# Reading the interface of a minibinder against a macro domain protein

The starting design was a helical minibinder of 92 residues, set against a macro domain-containing protein from Pseudomonadota. All structures and binding effects here were predicted by models, and none is an experimental result.

Target sequence: MSTPEIIFVFGSNVNGFHAGGAARYALDHYGAIWGAGYGLQGNAYAIPTMDHEMQTLSVDAIADHVAEFISFARERQQMSFLVTAIGCGIAGHDPADIGPLFAGVPENVFLSGKLTAALR

Starting binder: MLREKLEKIYREIIEIFVKKGKVAYSPSQIERLSSAFASRLAEIVEKNPEKEELVLEYYTEEIVKRASRVAEGKEEDLIDFISQEIDIINKQ

Structure prediction before any mutation:
């Protein structure tokens, strides 16, 4: 089996100010790019969960970004995506509201336990 | 050999979390993730050969036992556990 690329999927603000939490971890360890608020960056993928004023995006707005991520992941079977509980930390959404957005993800997407528990 | 040993250990860790219902991964996903993490750690050792002995001493049945204890926690996450263990190796 070829060596699959591991991609760390984290919740971001749209400005890409990766100052704390999972975003800071992605900056420090997975090559996330300061100033890049969405999409693939280094070995990380940013899903916006907060706007440019650091206000929490609605679940519907996050859902649009999650759908874009899922479409991206389906096209990149050589990558393995490790999905954190995006939107559930500083952004403050209940995992029960976020988890269902990831129903039916492809096999190269690995959901965190917090999101998995919300799907049950 | 190192990669194969690491792959076996990662598979055991991931299987513990699956069996405890903490994550919902298929057999193919378990193999894919264990292989990916084993390859990542093996690459670290390739770039830092002085760490090979530490990795071999650290990645034994003791880390599997620790994973089992961690997986009994209500809020423990496999991704956090695996990532933190790699960070410990890099720090040393």
């Amino acid at each position: 089996m070829s060596t699959p690329e591991i991609i760390f999927v984290f919740g971001s603000n749209v400005n890409g100010f990766h100052a704390g939490g999972a975003a800071r971890y992605a900056l420090d360890h997975y090559g996330a790019i300061w100033g890049a608020g969405y999409g693939l960056q280094g070995n990380a993928y940013a899903i916006p969960t907060m706007d440019h004023e650091m206000q929490t995006l609605s679940v519907d707005a996050i859902a649009d970004h999650v759908a874009e991520f899922i479409s991206f992941a389906r096209e990149r079977q050589q990558m393995s995506f490790l999905v954190t509980a995006i939107g559930c930390g500083i952004a403050g959404h209940d995992p029960a509201d976020i988890g269902p957005l990831f129903a039916g993800v492809p096999e190269n997407v690995f959901l965190s336990g917090k999101l998995t528990a919300a799907l049950r | 050999m190192l990669r194969e040993k690491l792959e076996k250990i990662y598979r055991e860790i991931i299987e513990i979390f699956v069996k405890k219902g903490k994550v919902a991964y298929s057999p193919s996903q378990i193999e894919r993730l264990s292989s990916a993490f084993a390859s990542r750690l093996a690459e670290i050792v390739e770039k830092n050969p002085e760490k090979e002995e530490l990795v071999l001493e650290y990645y034994t049945e003791e880390i599997v036992k620790r994973a089992s204890r961690v997986a009994e926690g209500k809020e423990e996450d496999l991704i956090d556990f695996i990532s933190q263990e790699i960070d410990i190796i890099n720090k040393q």

The binder's second helix lay across target I6, L82 and F110, with hydrogen bonds around E107. Its fourth helix reached target L82, S112, Y25 and H29, and two loops added contacts along target L111 to G113. Each round mutated the baseline, meaning the best design so far. Residues are the binder's unless marked as the target's.

## Round 1: Y25A + R32Q

Loop residue Y25 packed on target F110 and hydrogen-bonded to the target L111 backbone. R32, in helix 2, bonded to target Q77, M79 and S80 and lay against N108 and F110. The calculation strongly disfavored the pair. No reliable pose emerged, perhaps because both mutations removed cover from target F110.

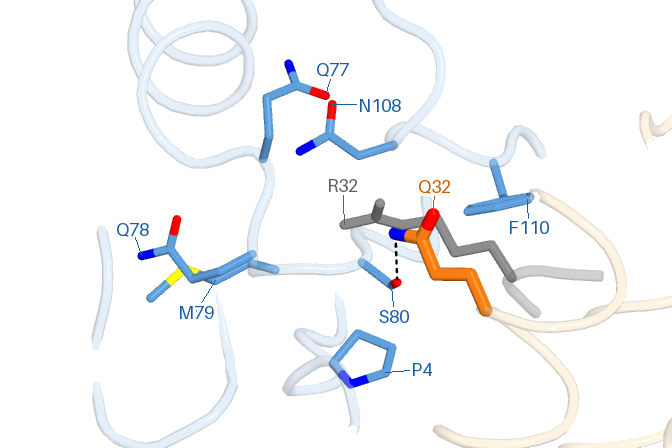
R32Q near target Q77, S80 and F110, with the old side chain gray, the new one orange and target residues blue. Dashes in these pictures mark polar contacts in a single prediction; the text follows the consensus of the predictions, so the two can differ.

## Round 2: R3Y + L33W

R3, in helix 1, only grazed the target, while L33, in helix 2, rested on target F110. This variant was predicted to bind worse. Y3 found no partner. W33 added target L82, but Q29 and D87 each lost a hydrogen bond, suggesting that the large ring shifted the fit.

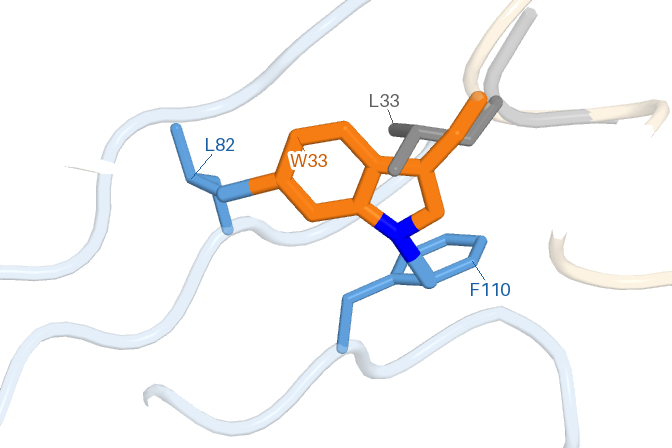
L33W beside target L82 and F110.

## Round 3: F37L + E43Y + D87G + K91E

In helix 2, F37 packed on target I6 and L82, and E43 brushed T3. In helix 4, D87 contacted target Y25 and H29, while K91 had no regular partner. The calculation favored this set by a wide margin, and it became the baseline.

G87 hydrogen-bonded through its backbone to target H29 and Y30, and E91 packed on H29. L37 only skimmed target I6, and Y43 made no lasting contact. Glycine may have let helix 4 settle closer, though no mutation was tested alone.

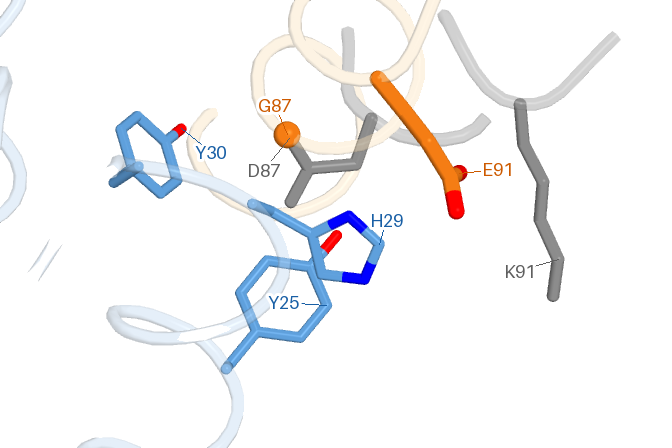
D87G + K91E near target Y25, H29 and Y30, with the old binder laid onto the new pose.

## Round 4: K22Y + S28Q + A36G + D77N

Loop residue K22 grazed target G113 and T116. In helix 2, S28 bonded to target E107 and A36 touched P4. Loop residue D77 bonded to target S112 and packed on K114. Predicted binding was far worse.

Q28 lost its partner, the other new residues made only glancing contacts, and D80's salt bridge to target K114 disappeared. Removing negative charge near that lysine plausibly contributed.

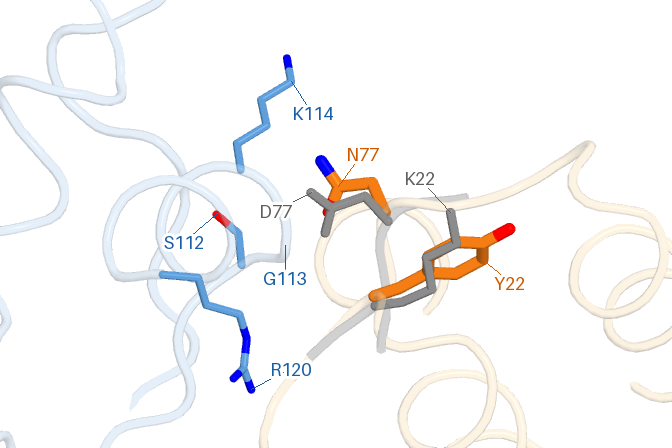
D77N + K22Y near target S112, G113 and K114.

## Round 5: I79L + Q84L

Both positions lay in helix 4, with I79 nestled among target L82, T84, F110 and S112, and Q84 against target Y25. The calculation disfavored the change. L79 kept only target L82 and S112, and L84 lost contact. Isoleucine's branching may fit this hydrophobic patch better than leucine's.

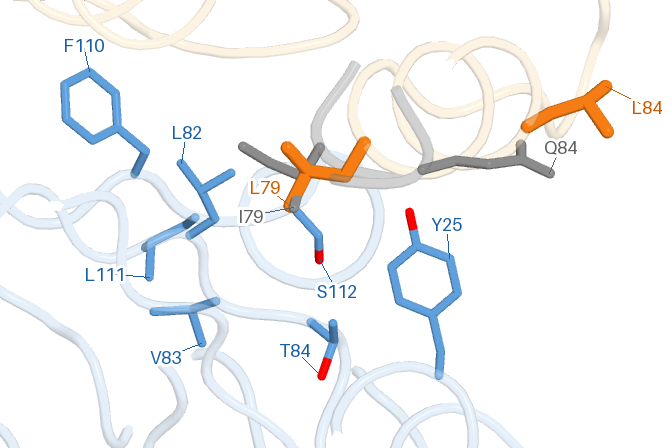
I79L + Q84L with target Y25, L82, F110 and S112.

## Round 6: K22R + S26D + S39D + I86E

K22 was peripheral, loop residue S26 bonded to target E107, S39 in helix 2 had no steady partner, and I86 in helix 4 packed on target Y30. Together, the mutations were predicted to bind much worse.

R22 and D39 added nothing, while E86 hydrogen-bonded to target Y25 and Y30. D26 lost target E107, probably through charge repulsion, and the new bonds may not have repaid the lost hydrophobic packing.

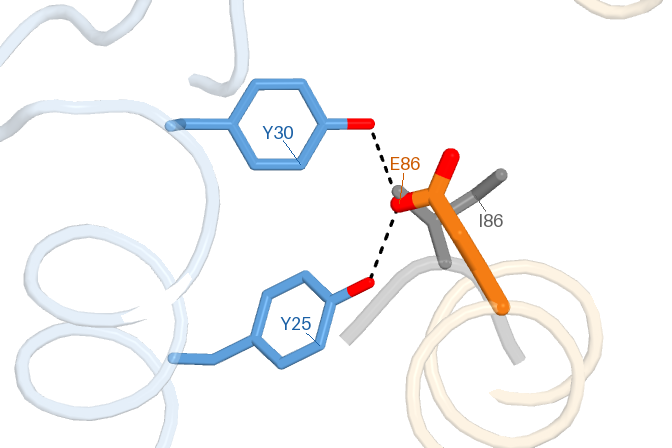
I86E beside target Y25 and Y30, with the old binder laid onto the new pose.

## Round 7: I79Q + I88L

I79 filled the patch around target L82 and F110, and I88, further along helix 4, skimmed target Y25. This pair was heavily disfavored by the calculation. Q79 bonded to the target F110 backbone but kept its packing only on S112, and L88 touched nothing consistently. A polar amide likely suited the greasy surface poorly.

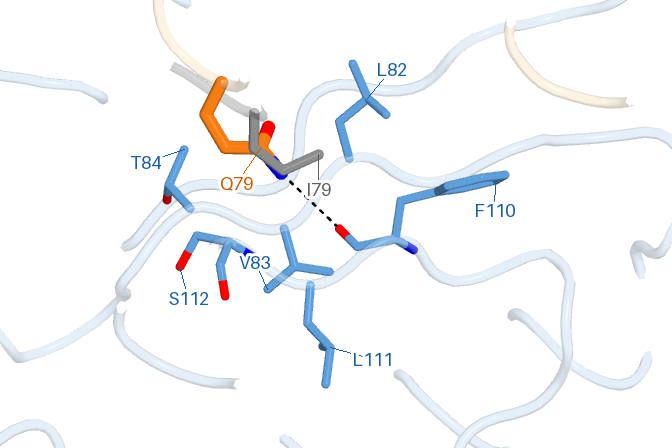
I79Q among target L82, T84, F110 and S112.

## Round 8: I79L + G87L

Here the I79 patch was changed along with G87, whose backbone bonded to target H29 and Y30. The prediction was for far worse binding. L79 retained only target L82, and L87 packed on target Y25 and H29 in place of the backbone bonds. The drop exceeded that of round 5, hinting that bulk at 87 held the helix away.

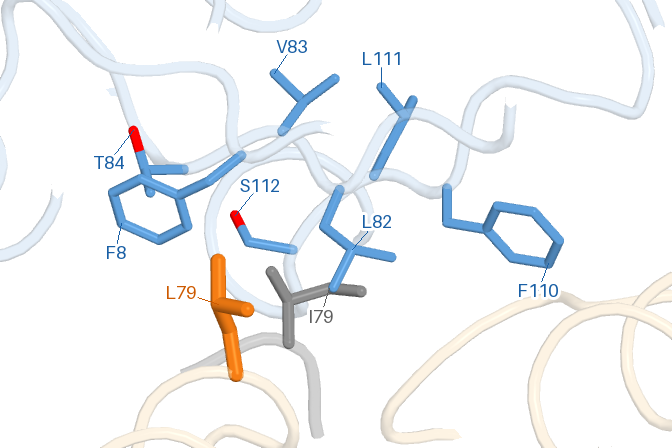
I79L near target F8, L82, F110 and S112.

## Round 9: Y25L + L33Y

Y25 and L33 both leaned on target F110, and Y25 also bonded to the target L111 backbone. The calculation came out strongly against the variant. It had no dependable pose, so there were no new contacts to interpret. As in round 1, two neighbors of target F110 had changed together.

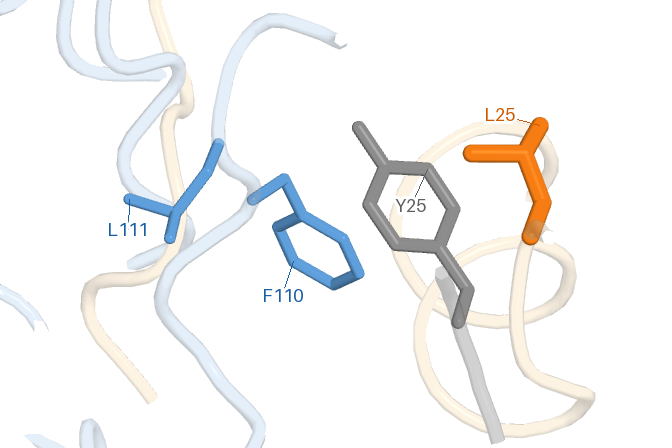
Y25L near target F110 and L111, with the variant laid onto the earlier design's pose.

## Round 10: A36Y + S83I

A36 touched target P4, while S83, in helix 4, packed on target F8 and bonded through its backbone to Y30. The variant was predicted to bind far worse. Y36 reached target E5 and I6, and I83 added target Y25, Y30 and L82. However, G87 lost its bond to target H29, so the larger side chains may have acted as wedges.

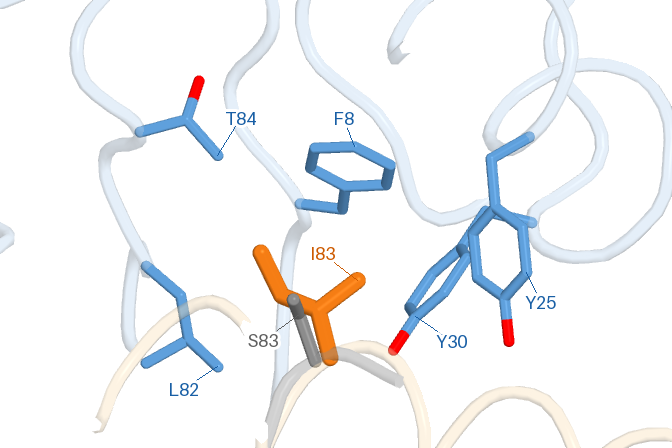
S83I among target F8, Y25, Y30 and L82.

## Round 11: Q29L + I79D + D80Y + I86P

Q29, in helix 2, bonded to the backbone of target E107 and V109. In helix 4, I79 and I86 supplied hydrophobic packing and D80 paired with target K114. The calculation sharply disfavored the set, and no credible pose remained. Lost polar bonds, a charge on the hydrophobic patch and a proline within a helix could each have contributed.

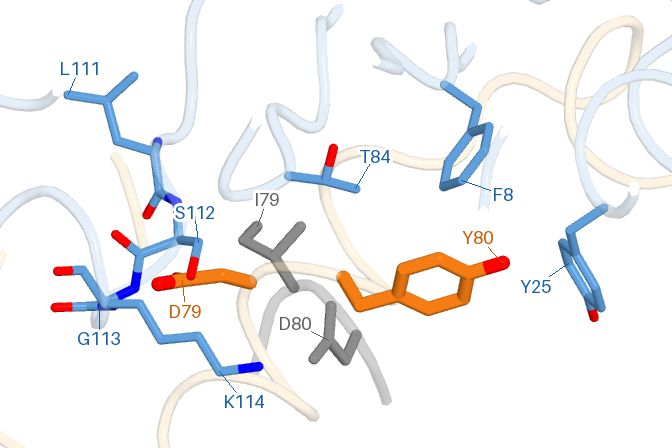
I79D + D80Y near target T84, S112 and K114, with the variant laid onto the earlier design's pose.

## Round 12: L33G + A36I + L37Y + E91S

L33 rested on target F110, A36 on P4 and E91 on H29, while L37 brushed target I6. Binding was predicted to be much worse. I36 and Y37 gained packing around target I6, and S91 bonded to H29, but G33 hardly reached F110. That gap, and glycine's tendency to loosen helices, may have outweighed the gains.

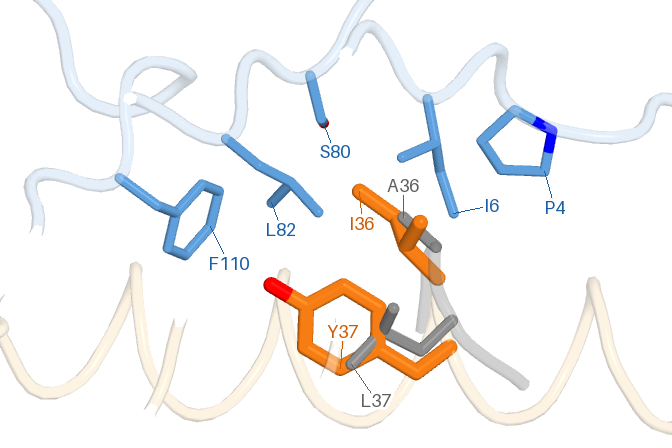
A36I + L37Y near target P4, I6 and L82.

## Round 13: K22H + D77N

K22 lightly touched target G113 and T116, and D77 engaged target S112 and K114. The calculation disfavored this pair. H22 stayed marginal, N77 lost contact, and D80's salt bridge vanished as in round 4. This supported a role for the negative charge at 77.

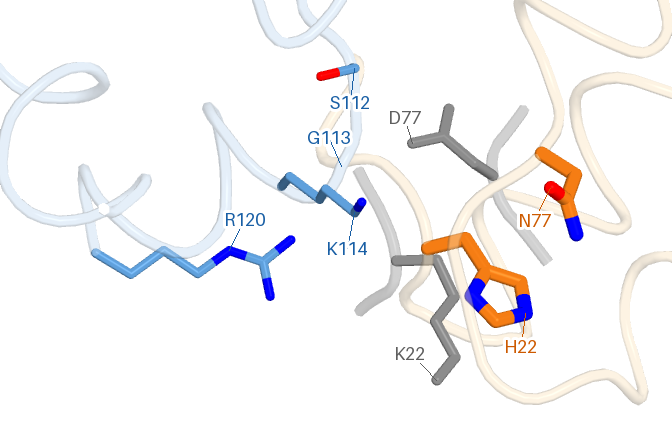
D77N + K22H beside target S112, G113 and K114.

## Round 14: K5R + D77Y + Q84A + I86G

K5, in helix 1, had no steady contact. D77 met target S112 and K114, Q84 met target Y25, and I86 met target Y30. The result was far worse predicted binding.

R5 stayed uninvolved, Y77 kept only its packing on target K114, A84 kept only its backbone bond, and G86 lost contact. Losing both the acid and the helix 4 packing was the likely cost.

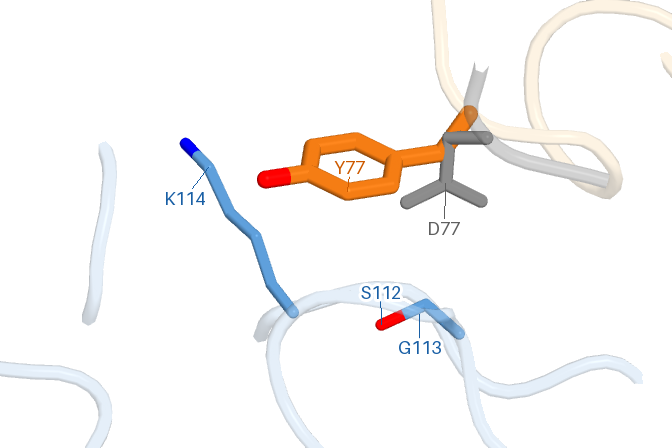
D77Y beside target S112, G113 and K114.

## Round 15: S83A + I89M

S83 sat against target F8 with a backbone bond to Y30, while I89, also in helix 4, had no regular partner. The calculation favored the pair, which became the baseline.

A83 kept the same contacts, M89 made none, and D77 shifted from target K114 toward S112 and G113. Alanine is small, nonpolar and helix-friendly, which could explain why it fared better than isoleucine, though M89 may also have helped.

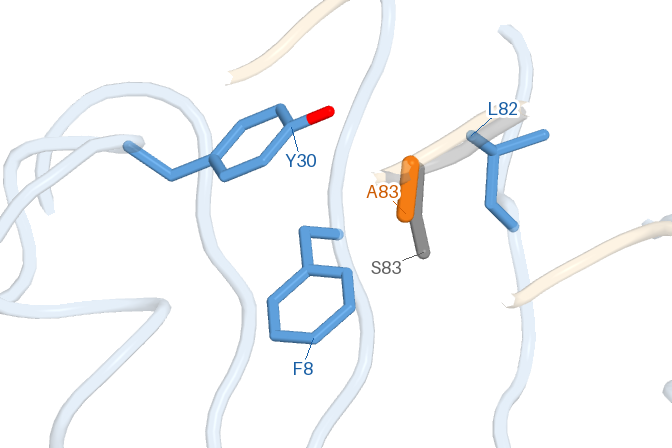
S83A with target F8, Y30 and L82.

## Round 16: R32N + G87T

R32 bonded to target Q77 and packed on N108 and F110, while G87 bonded to target H29 and Y30. This version was predicted to bind worse. N32 lost all steady contact, presumably being too short. T87 bonded to target Y25 and touched H29, but backbone bonds involving positions 84, 87 and 90 disappeared, again suggesting crowding.

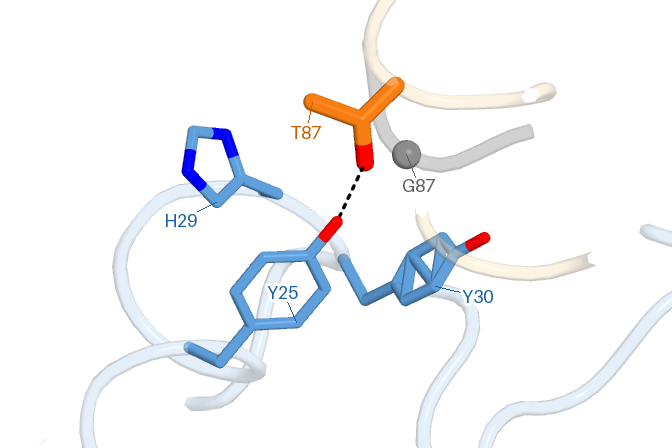
G87T among target Y25, H29 and Y30.

## Round 17: Y25F + S68R

Y25 packed on target F110 and bonded to the target L111 backbone, whereas S68, in helix 3, had no lasting contact. The variant was predicted to bind better and became the baseline.

F25 kept the packing without the hydrogen bond, R68 found no partner, and A24 gained target T116. The hydroxyl therefore seemed dispensable, although the contacts did not clearly explain the gain.

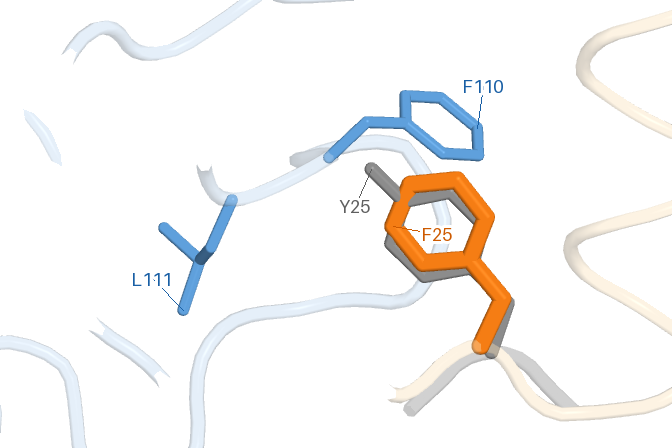
Y25F beside target F110 and L111.

## What this target wants from a binder

The round 17 design was the best overall and was predicted to bind far better than the start, with a confidently modelled interface. It carried Y25F + F37L + E43Y + S68R + S83A + D87G + I89M + K91E.

Final binder: MLREKLEKIYREIIEIFVKKGKVAFSPSQIERLSSALASRLAYIVEKNPEKEELVLEYYTEEIVKRARRVAEGKEEDLIDFIAQEIGIMNEQ

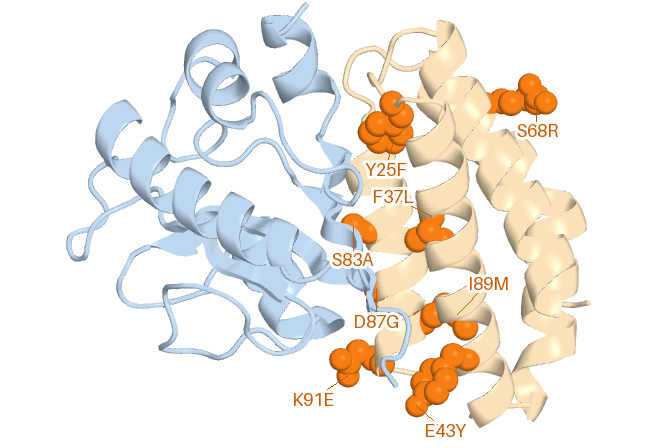
The whole final complex, with the target pale blue, the binder pale orange and side chains that differ from the start as orange spheres.

Because mutations came in groups, the preference at any single position remained an inference. The predictions favored hydrophobic cover for target F110 and L82, with an aromatic ring at binder position 25, leucine at 33 and isoleucine at 79. Around that core, they favored S26, S28 and Q29 for hydrogen bonds near target E107, the long R32 for reaching target Q77, and acidic D77 and D80 near target S112 and K114.

Against target F8, Y25, H29 and Y30, the favored helix had alanine at 83, glycine at 87 and a hydrophobic I86. The calculations argued against bulk at 83 or 87, polar residues at 79, an acid facing target E107 and glycine at 33. Extra contacts from larger side chains repeatedly came without better predicted binding.